Scientist: The target is PqqD, coenzyme PQQ synthesis protein D, from Bacillota, possibly just one domain of it. The site combines helices and loops, and the binder is an antibody Fv.

Target sequence: MKIKEGLILRNIAGSTVVVSTGEASLDFYGMIKLNQTGKVVWEGIDKGLSEKEIVLKLLDEYDVEKDIIESDVHNMINQMYEAGFLVDE

Starting design: VH: EVQLVESGGGLVQPGGSLRLSCAASGFTLDWFGIHWVRQAPGKGLEWVARIKTYAGDTRYADSVKGRFTISADTSKNTAYLQMNSLRAEDTAVYYCARGVRFDARPGEFLKYWGQGTLVTVSS VL: DIQMTQSPSSLSASVGDRVTITCRASQDLYYRDDNLLAWYQQKPGKAPKLLIYWASSLQSGVPSRFSGSGSGTDFTLTISSLQPEDFATYYCQQVLSGTITFGQGTKVEIK

Predicted complex (target, then binder):
């Protein structure tokens, strides 16, 4: 999985938002806000981390049960696919 | 899990008004297109309206334009359909549905649907 | 608006039969690399279920006996071996324009 080419994060008024550039603007318009989990997942995917590696990163940062973080990351990745942020290689 | 639950249907007189709600859970409503689709008794599907809150974009079928207003409250994760100047031909089961994209390519397809809420417009 | 016309309006078939439903659009649905057409199944008292997207791509969890074909303005849904659970009404839908339209539906009845 990887981020669709031309989609980028911006910080606007204290919010992290997904915006399009270049040819991606033909398929995506507007600004979608990410919460903190969404930001970590996005940045992890953009760096080439697997779902498991992203889970491990979040476990290191938060005092939360592993099953909860695994579910949250999985659901976030599924939402990102359905919103058109992610492509399979 | 993704769920959509419609509410607010009922019996209303011609010329009356009604507001439908579509409560979303398991996803953030403002990432997706939210649609209303209706089905008159014994008839086919008719698309009614769509909102994309992330783009400030609303669209309506010609049959309801000027009478219906689609909106959303992202703090409640809920979409609404305000129906004014109701007519007998507006009698239908109203579904809300969520669009999805595939492979980050063009086209929004209605993968997720609620159970529907019945609106009856009758004297 | 893009008009969507299905044929036939209804049909009766036996379990195991090959069933073919056609859909014609008033405009070419090809955009970039894809035909922006979907097929839905609806059983009585239930919401519609997405079967096929991009005219020929099978949605996850849909049995492989369902297939879609066609391009441009003419599209086909095929059920290769009809099963008892396939008794339903089928709708095509275009998603090319900002105002979505459905075909009028095809009711499949089992003899």
């Amino acid at each position: 999985m990887k981020i669709k080419e031309g989609l980028i994060l911006r910080n606007i008024a204290g919010s992290t938002v997904v915006v399009s550039t270049g040819e991606a603007s033909l398929d995506f318009y507007g600004m979608i806000k990410l919460n903190q989990t969404g930001k970590v997942v996005w940045e992890g995917i953009d760096k080439g981390l697997s779902e498991k590696e992203i889970v491990l990163k979040l476990l290191d940062e938060y005092d939360v049960e592993k099953d909860i973080i695994e579910s949250d990351v999985h659901n976030m990745i599924n939402q990102m696919y359905e919103a058109g942020f992610l492509v399979d290689e | 899990e993704v769920q959509l639950v419609e509410s607010g249907g009922g019996l209303v007189q011609p010329g009356g008004s009604l507001r439908l709600s579509c409560a979303a859970s398991g996803f953030t409503l403002d990432w997706f297109g939210i649609h209303w689709v209706r089905q008159a008794p014994g008839k086919g599907l008719e698309w009614v309206a769509r909102i994309k809150t992330y783009a400030g974009d609303t669209r309506y079928a010609d049959s309801v334009k000027g009478r219906f207003t689609i909106s959303a409250d992202t703090s409640k994760n809920t979409a609404y359909l305000q129906m004014n100047s109701l007519r007998a031909e507006d009698t239908a089961v109203y579904y809300c549905a969520r669009g999805v994209r595939f492979d980050a390519r063009p086209g929004e397809f209605l993968k997720y649907w609620g159970q529907g809420t019945l609106v009856t417009v009758s004297s | 608006d893009i008009q969507m016309t299905q044929s036939p309006s209804s049909l009766s078939a036996s379990v195991g039969d090959r069933v073919t439903i056609t859909c014609r659009a008033s405009q070419d649905l090809y955009y970039r690399d894809d035909n922006l057409l979907a097929w839905y199944q609806q059983k009585p008292g239930k919401a519609p279920k997405l079967l096929i997207y991009w005219a020929s791509s099978l949605q996850s969890g849909v049995p492989s006996r369902f297939s879609g074909s066609g391009s441009g303005t003419d599209f086909t849904l095929t059920i290769s071996s009809l099963q008892p659970e396939d008794f339903a009404t089928y709708y095509c839908q275009q998603v090319l324009s900002g105002t979505i339209t459905f075909g009028q539906g095809t009711k499949v009845e089992i003899k």

How do they meet?

Colleague: All the structures and binding effects here are computed predictions, not laboratory measurements. Numbering runs sequentially along each chain, without an antibody scheme.

Heavy W31 lies against target I32, L34, M76, Q79, M80 and F85, a mostly hydrophobic patch. Target E82 forms salt bridges with heavy R98 and K111 and a hydrogen bond with heavy Y112. Another acidic target residue, D27, pairs with light R32. This design is our first incumbent, the one a variant has to beat.

Scientist: What happens with heavy T28->H and F32->H, both in CDR-H1?

Colleague: The variant is predicted to bind far worse. In the incumbent, the heavy T28 backbone hydrogen-bonds to target Q79, and heavy F32 rests against target Q79, E82 and A83. With the histidines, the binder has no reliable placement. A smaller, more polar ring may replace phenylalanine poorly, but the two edits cannot be separated.

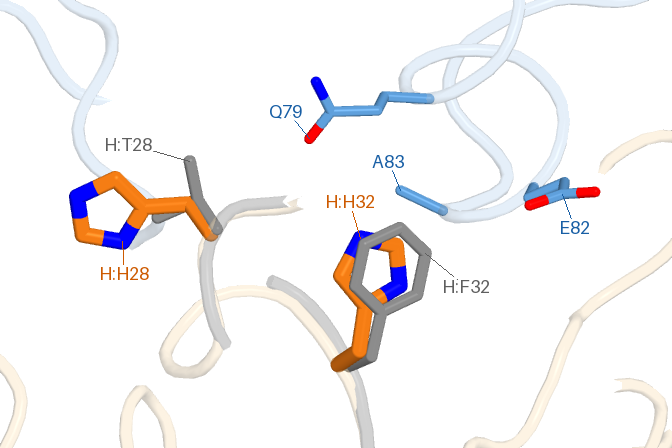
Heavy T28->H and F32->H are overlaid on the earlier pose, with old side chains gray, new ones orange and target Q79, E82 and A83 blue. In every panel, a dashed line is a polar contact in that particular model; a bond that most other predictions lack is treated as absent in the text.

Scientist: And heavy R105->I, in CDR-H3?

Colleague: The calculation strongly disfavors it. The arginine has no lasting contact with the target, yet replacing it leaves the complex uncertain. Direct contacts don't explain this.

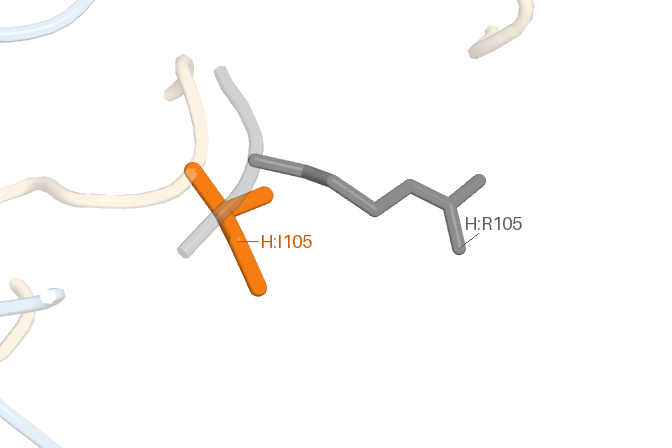
Heavy R105->I is overlaid on the earlier pose, with no target residue near enough to draw.

Scientist: What about heavy F27->T in CDR-H1 with heavy D57->V in CDR-H2?

Colleague: The modelled interface deteriorates sharply. Heavy F27 normally leans on target Q79, and heavy D57 hydrogen-bonds to target Y29. Threonine offers less packing surface and valine's side chain cannot hydrogen-bond, so either could be responsible. No dependable structure emerges to show which.

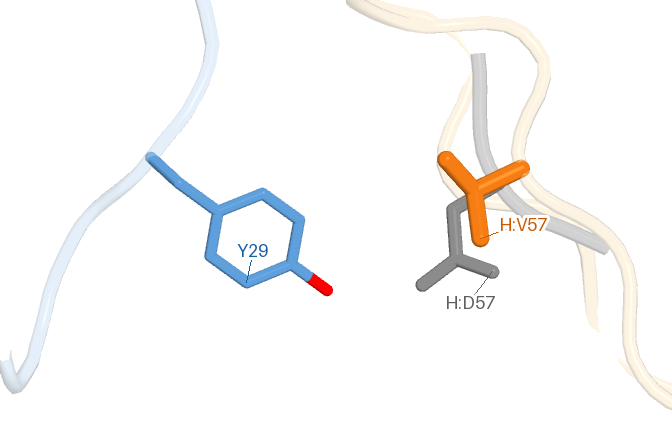
Heavy D57->V is shown on the earlier pose beside target Y29.

Scientist: How does light R32->Q, in CDR-L1, fare?

Colleague: Predicted binding is much worse. The salt bridge to target D27 disappears, and glutamine finds no stable contact in its place. Glutamine is polar but shorter and neutral, which suggests that this position needs a positive charge with some reach.

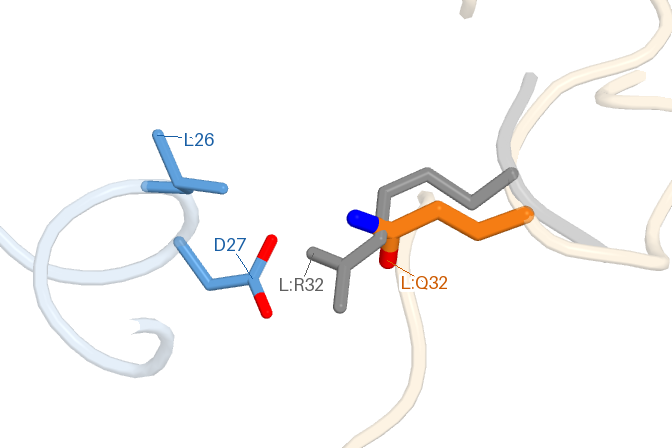
Light R32->Q is shown with target L26 and D27.

Scientist: Suppose we have heavy D30->I in CDR-H1 and heavy R101->G in CDR-H3?

Colleague: That pair is heavily disfavored, and its placement is unresolved. Heavy D30 only grazes target I32. Heavy R101 does more, hydrogen-bonding to the target D27 backbone, pairing backbone to backbone with target E82 and lying against target G84. Glycine removes that side chain and may loosen the loop, although the other edit could contribute.

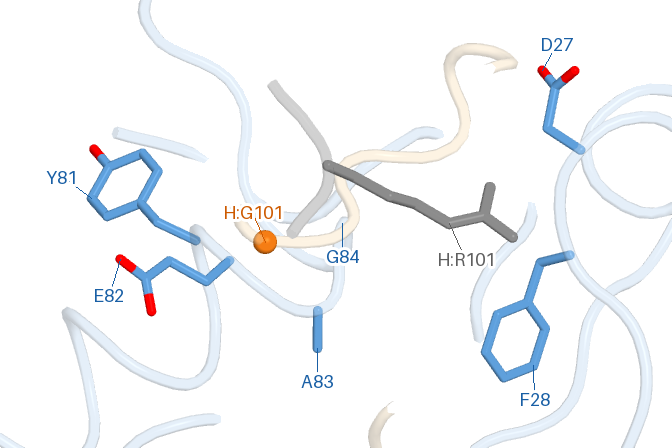
Heavy R101->G is overlaid on the earlier pose near target D27, F28, E82 and G84.

Scientist: What of heavy A55->S in CDR-H2 plus heavy V100->A in CDR-H3?

Colleague: They are predicted to make binding far worse, so the starting design remains the incumbent. Heavy A55 touches target Y29, and heavy V100 sits against target E82. One edit adds polarity and the other trims a packing surface, but the variant's geometry is too uncertain to assign blame.

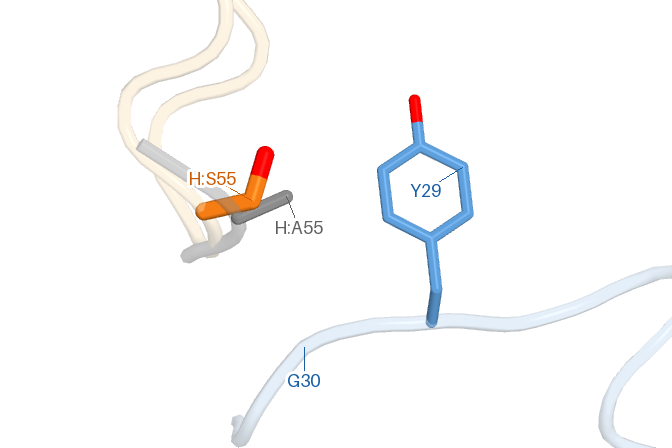
Heavy A55->S appears on the earlier pose with target Y29 and G30.

Scientist: How about heavy T28->I in CDR-H1 with heavy Y54->W in CDR-H2?

Colleague: The modelled interface improves, and both edits enter the incumbent. Heavy I28 keeps the hydrogen bond to target Q79, which uses the binder's backbone. Heavy Y54 has a backbone bond with target M31 and touches target I32. The tryptophan instead bonds to the target Y29 backbone and spreads over target G30, M31 and I32. Heavy W31 also gains contact with target A83. The broader ring plausibly covers this loop better, though neither edit is tested alone.

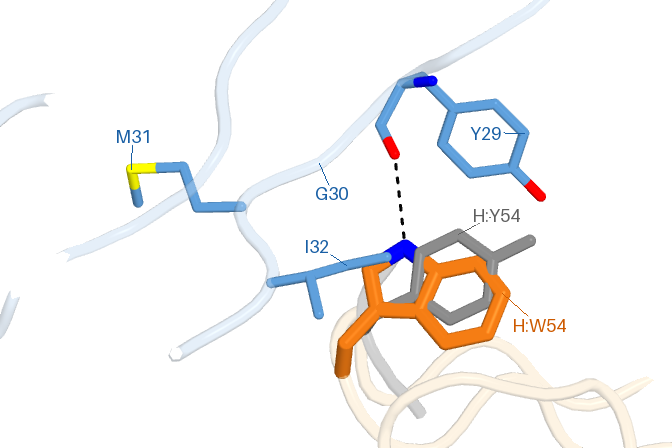
Heavy Y54->W is shown with target Y29, G30, M31 and I32.

Scientist: What does heavy R105->I do on this background?

Colleague: It is again strongly disfavored. As before, the arginine has no persistent target partner to lose, yet the isoleucine variant cannot be placed with confidence.

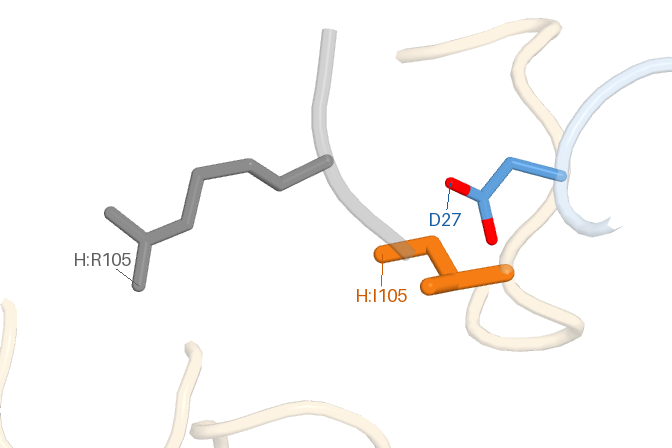
Heavy R105->I is overlaid on the earlier pose near target D27.

Scientist: And its neighbour, heavy A104->S?

Colleague: This variant is predicted to bind better and becomes the incumbent. Serine keeps alanine's backbone hydrogen bond to target K4 and its packing against target K4 and G84. It adds hydrogen bonds to the backbone of target G84 and L86. A hydroxyl seems small enough to reach those polar groups without crowding them.

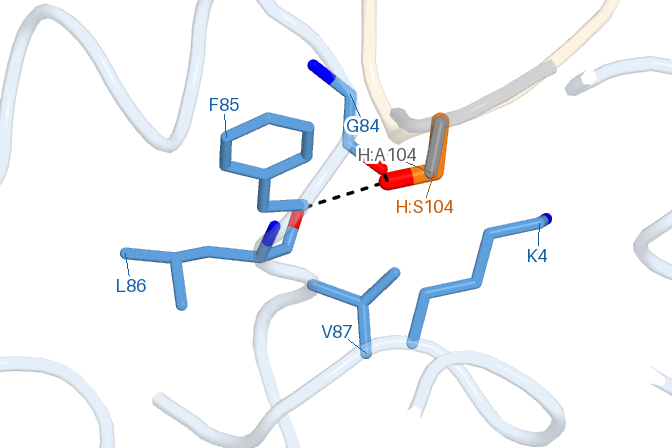
Heavy A104->S is shown with target K4, G84, F85, L86 and V87.

Scientist: What comes of heavy D30->G in CDR-H1 with light D34->L in CDR-L1?

Colleague: The calculation favors the pair, and both are carried forward. Heavy position 30 still just brushes target I32, and light position 34 has no consistent contact before or after. The changes lie elsewhere: heavy I28 now meets target M76 and heavy K52 meets target Y29, while heavy W54 loses its packing with target G30 and M31. Removing two negative charges may suit a site with acidic residues, or the loops may settle differently. Neither edit can take the credit alone.

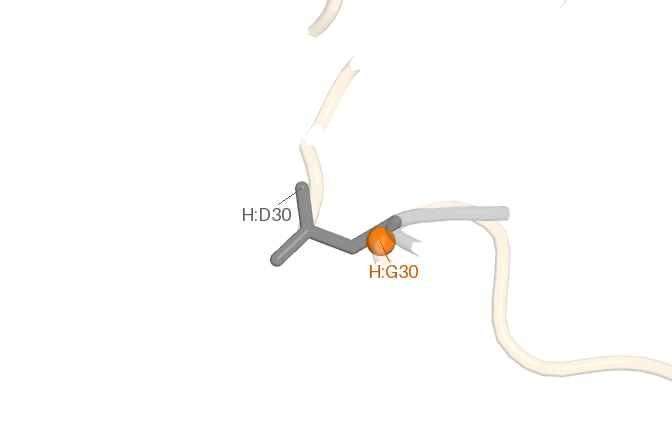
Heavy D30->G is shown with no target residue close enough to draw.

Scientist: How does heavy P106->R, in CDR-H3, turn out?

Colleague: The modelled interface deteriorates greatly. Proline makes only glancing contact with target D27 in this incumbent, whereas arginine forms a salt bridge with it and a hydrogen bond to the target L26 backbone. However, heavy R101 loses the salt bridge it now has with target D27, heavy K52 loses its packing with target Y29, and heavy D57 loses its hydrogen bond there. The new arginine may simply displace an existing partner, while giving up proline's restraint on the loop.

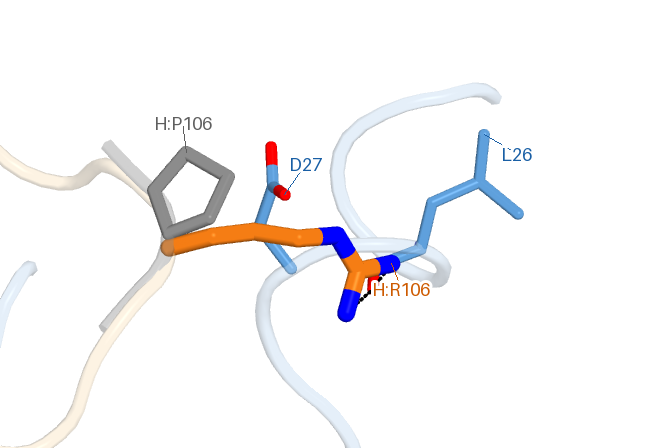
Heavy P106->R is shown beside target L26 and D27.

Scientist: What about light R32->K?

Colleague: It is predicted to bind worse. Lysine preserves the salt bridge to target D27 but lacks the packing against target L26 that arginine makes in this incumbent. Together with the larger penalty for glutamine, that suggests both the charge and arginine's broad, flat tip count.

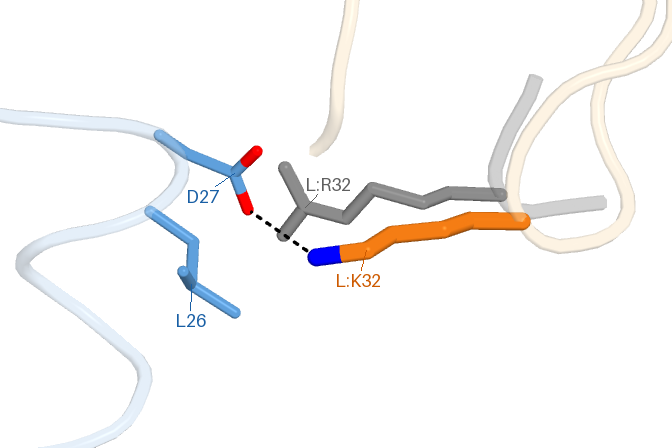
Light R32->K is shown beside target L26 and D27.

Scientist: And heavy R105->I in the present incumbent?

Colleague: It is disfavored, though less severely than before. Neither side chain holds on to the target, but heavy R101 loses its salt bridge to target D27 and its packing with target G84, and heavy S104 loses its bond to target L86. I infer that heavy R105 helps shape the loop that presents those neighbours, which would fit all three backgrounds.

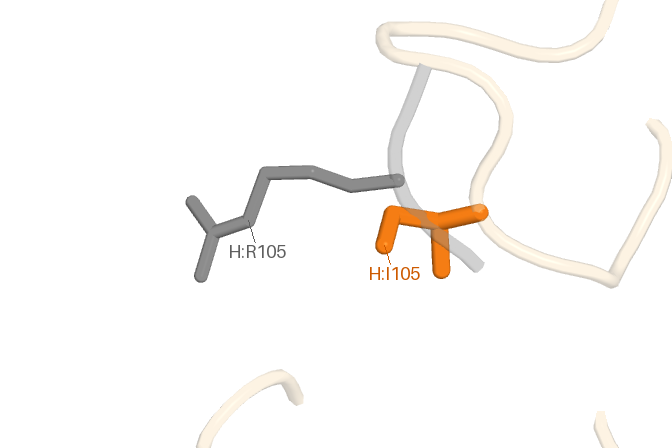
Heavy R105->I is shown with no target residue within drawing range.

Scientist: What is the effect of heavy V100->T?

Colleague: Predicted binding becomes much worse. Valine's contact with target E82 goes, as do the contacts of heavy I28 with target M76 and heavy K52 with target Y29, and the bond from heavy S104 to target L86. Threonine is about valine's size but swaps a methyl for a hydroxyl, so nonpolar packing appears to matter even beside a charged target residue.

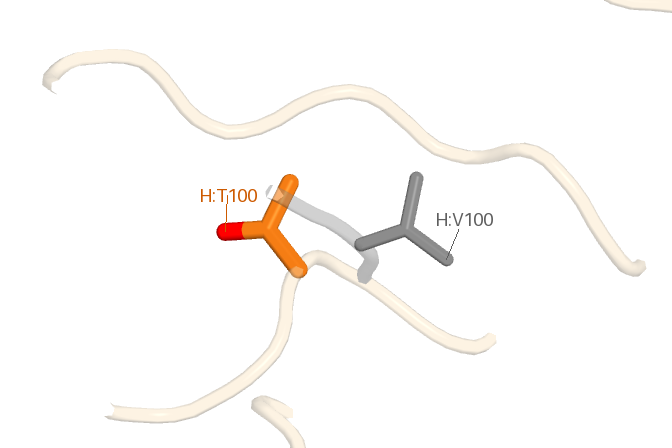
Heavy V100->T is shown with the old binder overlaid on the new pose and no target residue near enough to draw.

Scientist: How do heavy S104->G and L110->S, both in CDR-H3, fare together?

Colleague: The calculation disfavors them by a wide margin, and no trustworthy arrangement emerges. Glycine removes the hydroxyl that bonds to target G84 and L86. Heavy L110 has no regular target contact, so any role it plays is probably within the binder.

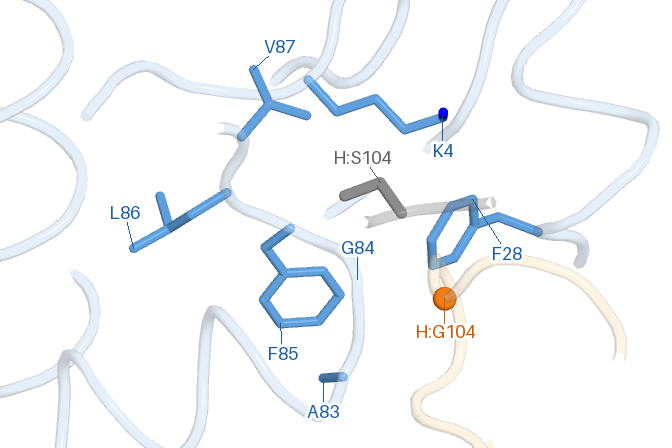
Heavy S104->G is overlaid on the earlier pose near target K4, G84, F85 and L86.

Scientist: And heavy S104->G alone?

Colleague: Predicted binding is essentially unchanged, and the incumbent keeps serine. Glycine retains the backbone bond to target K4 but loses serine's packing and its bonds to target G84 and L86. Meanwhile heavy D103 gains a hydrogen bond to the target D88 backbone, which may compensate. So the hydroxyl is dispensable, and the previous penalty probably comes from heavy L110->S, alone or in combination with the glycine.

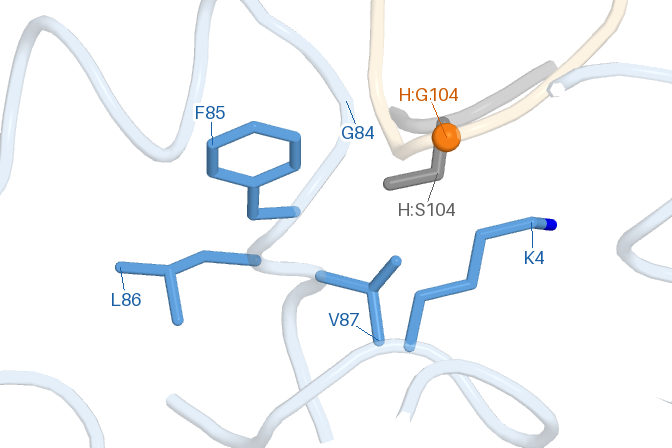
Heavy S104->G is shown with target K4, G84, F85, L86 and V87.

Scientist: Which design is best overall?

Colleague: The one carrying heavy T28->I, D30->G, Y54->W and A104->S, with light D34->L. It is predicted to bind far better than the start, and its interface is modelled with confidence.

Final design: VH: EVQLVESGGGLVQPGGSLRLSCAASGFILGWFGIHWVRQAPGKGLEWVARIKTWAGDTRYADSVKGRFTISADTSKNTAYLQMNSLRAEDTAVYYCARGVRFDSRPGEFLKYWGQGTLVTVSS VL: DIQMTQSPSSLSASVGDRVTITCRASQDLYYRDLNLLAWYQQKPGKAPKLLIYWASSLQSGVPSRFSGSGSGTDFTLTISSLQPEDFATYYCQQVLSGTITFGQGTKVEIK

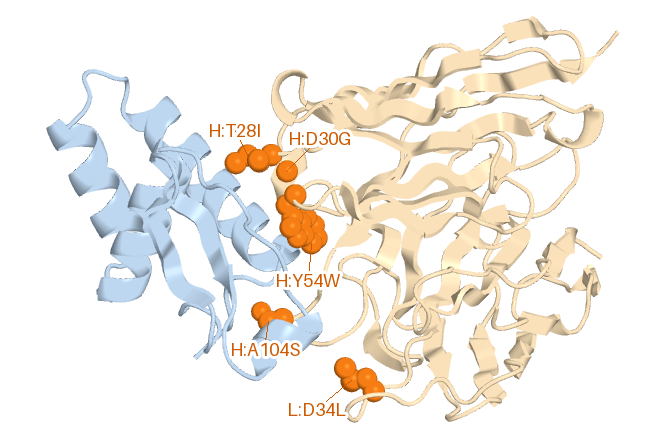
The whole final complex is shown with the target pale blue, the binder pale orange and side chains that differ from the start as orange spheres.

Scientist: So what does this target want from a binder?

Colleague: The predictions favor aromatic cover for its hydrophobic surface and positive partners for its acids. Heavy W31 fills the patch around target L34, M80 and F85, with heavy F27 and F32 against target Q79. Heavy R98, K111 and Y112 surround target E82. Those assignments rest mainly on contacts, since none of these positions is edited alone. Target D27 pairs with heavy R101 and light R32, and at the latter arginine is preferred to both lysine and glutamine.

They also favor nonpolar valine at heavy 100 and a small residue at heavy 104, where serine beats alanine and glycine does about as well as serine. Heavy W54 with I28, and heavy G30 with light L34, are supported only as pairs.

The calculations argue against making heavy 100 polar, adding a competing arginine at heavy 106, or putting isoleucine at heavy 105, and they advise caution at heavy L110. A CDR-H3 residue with no target contact of its own may still hold the contacting ones in place.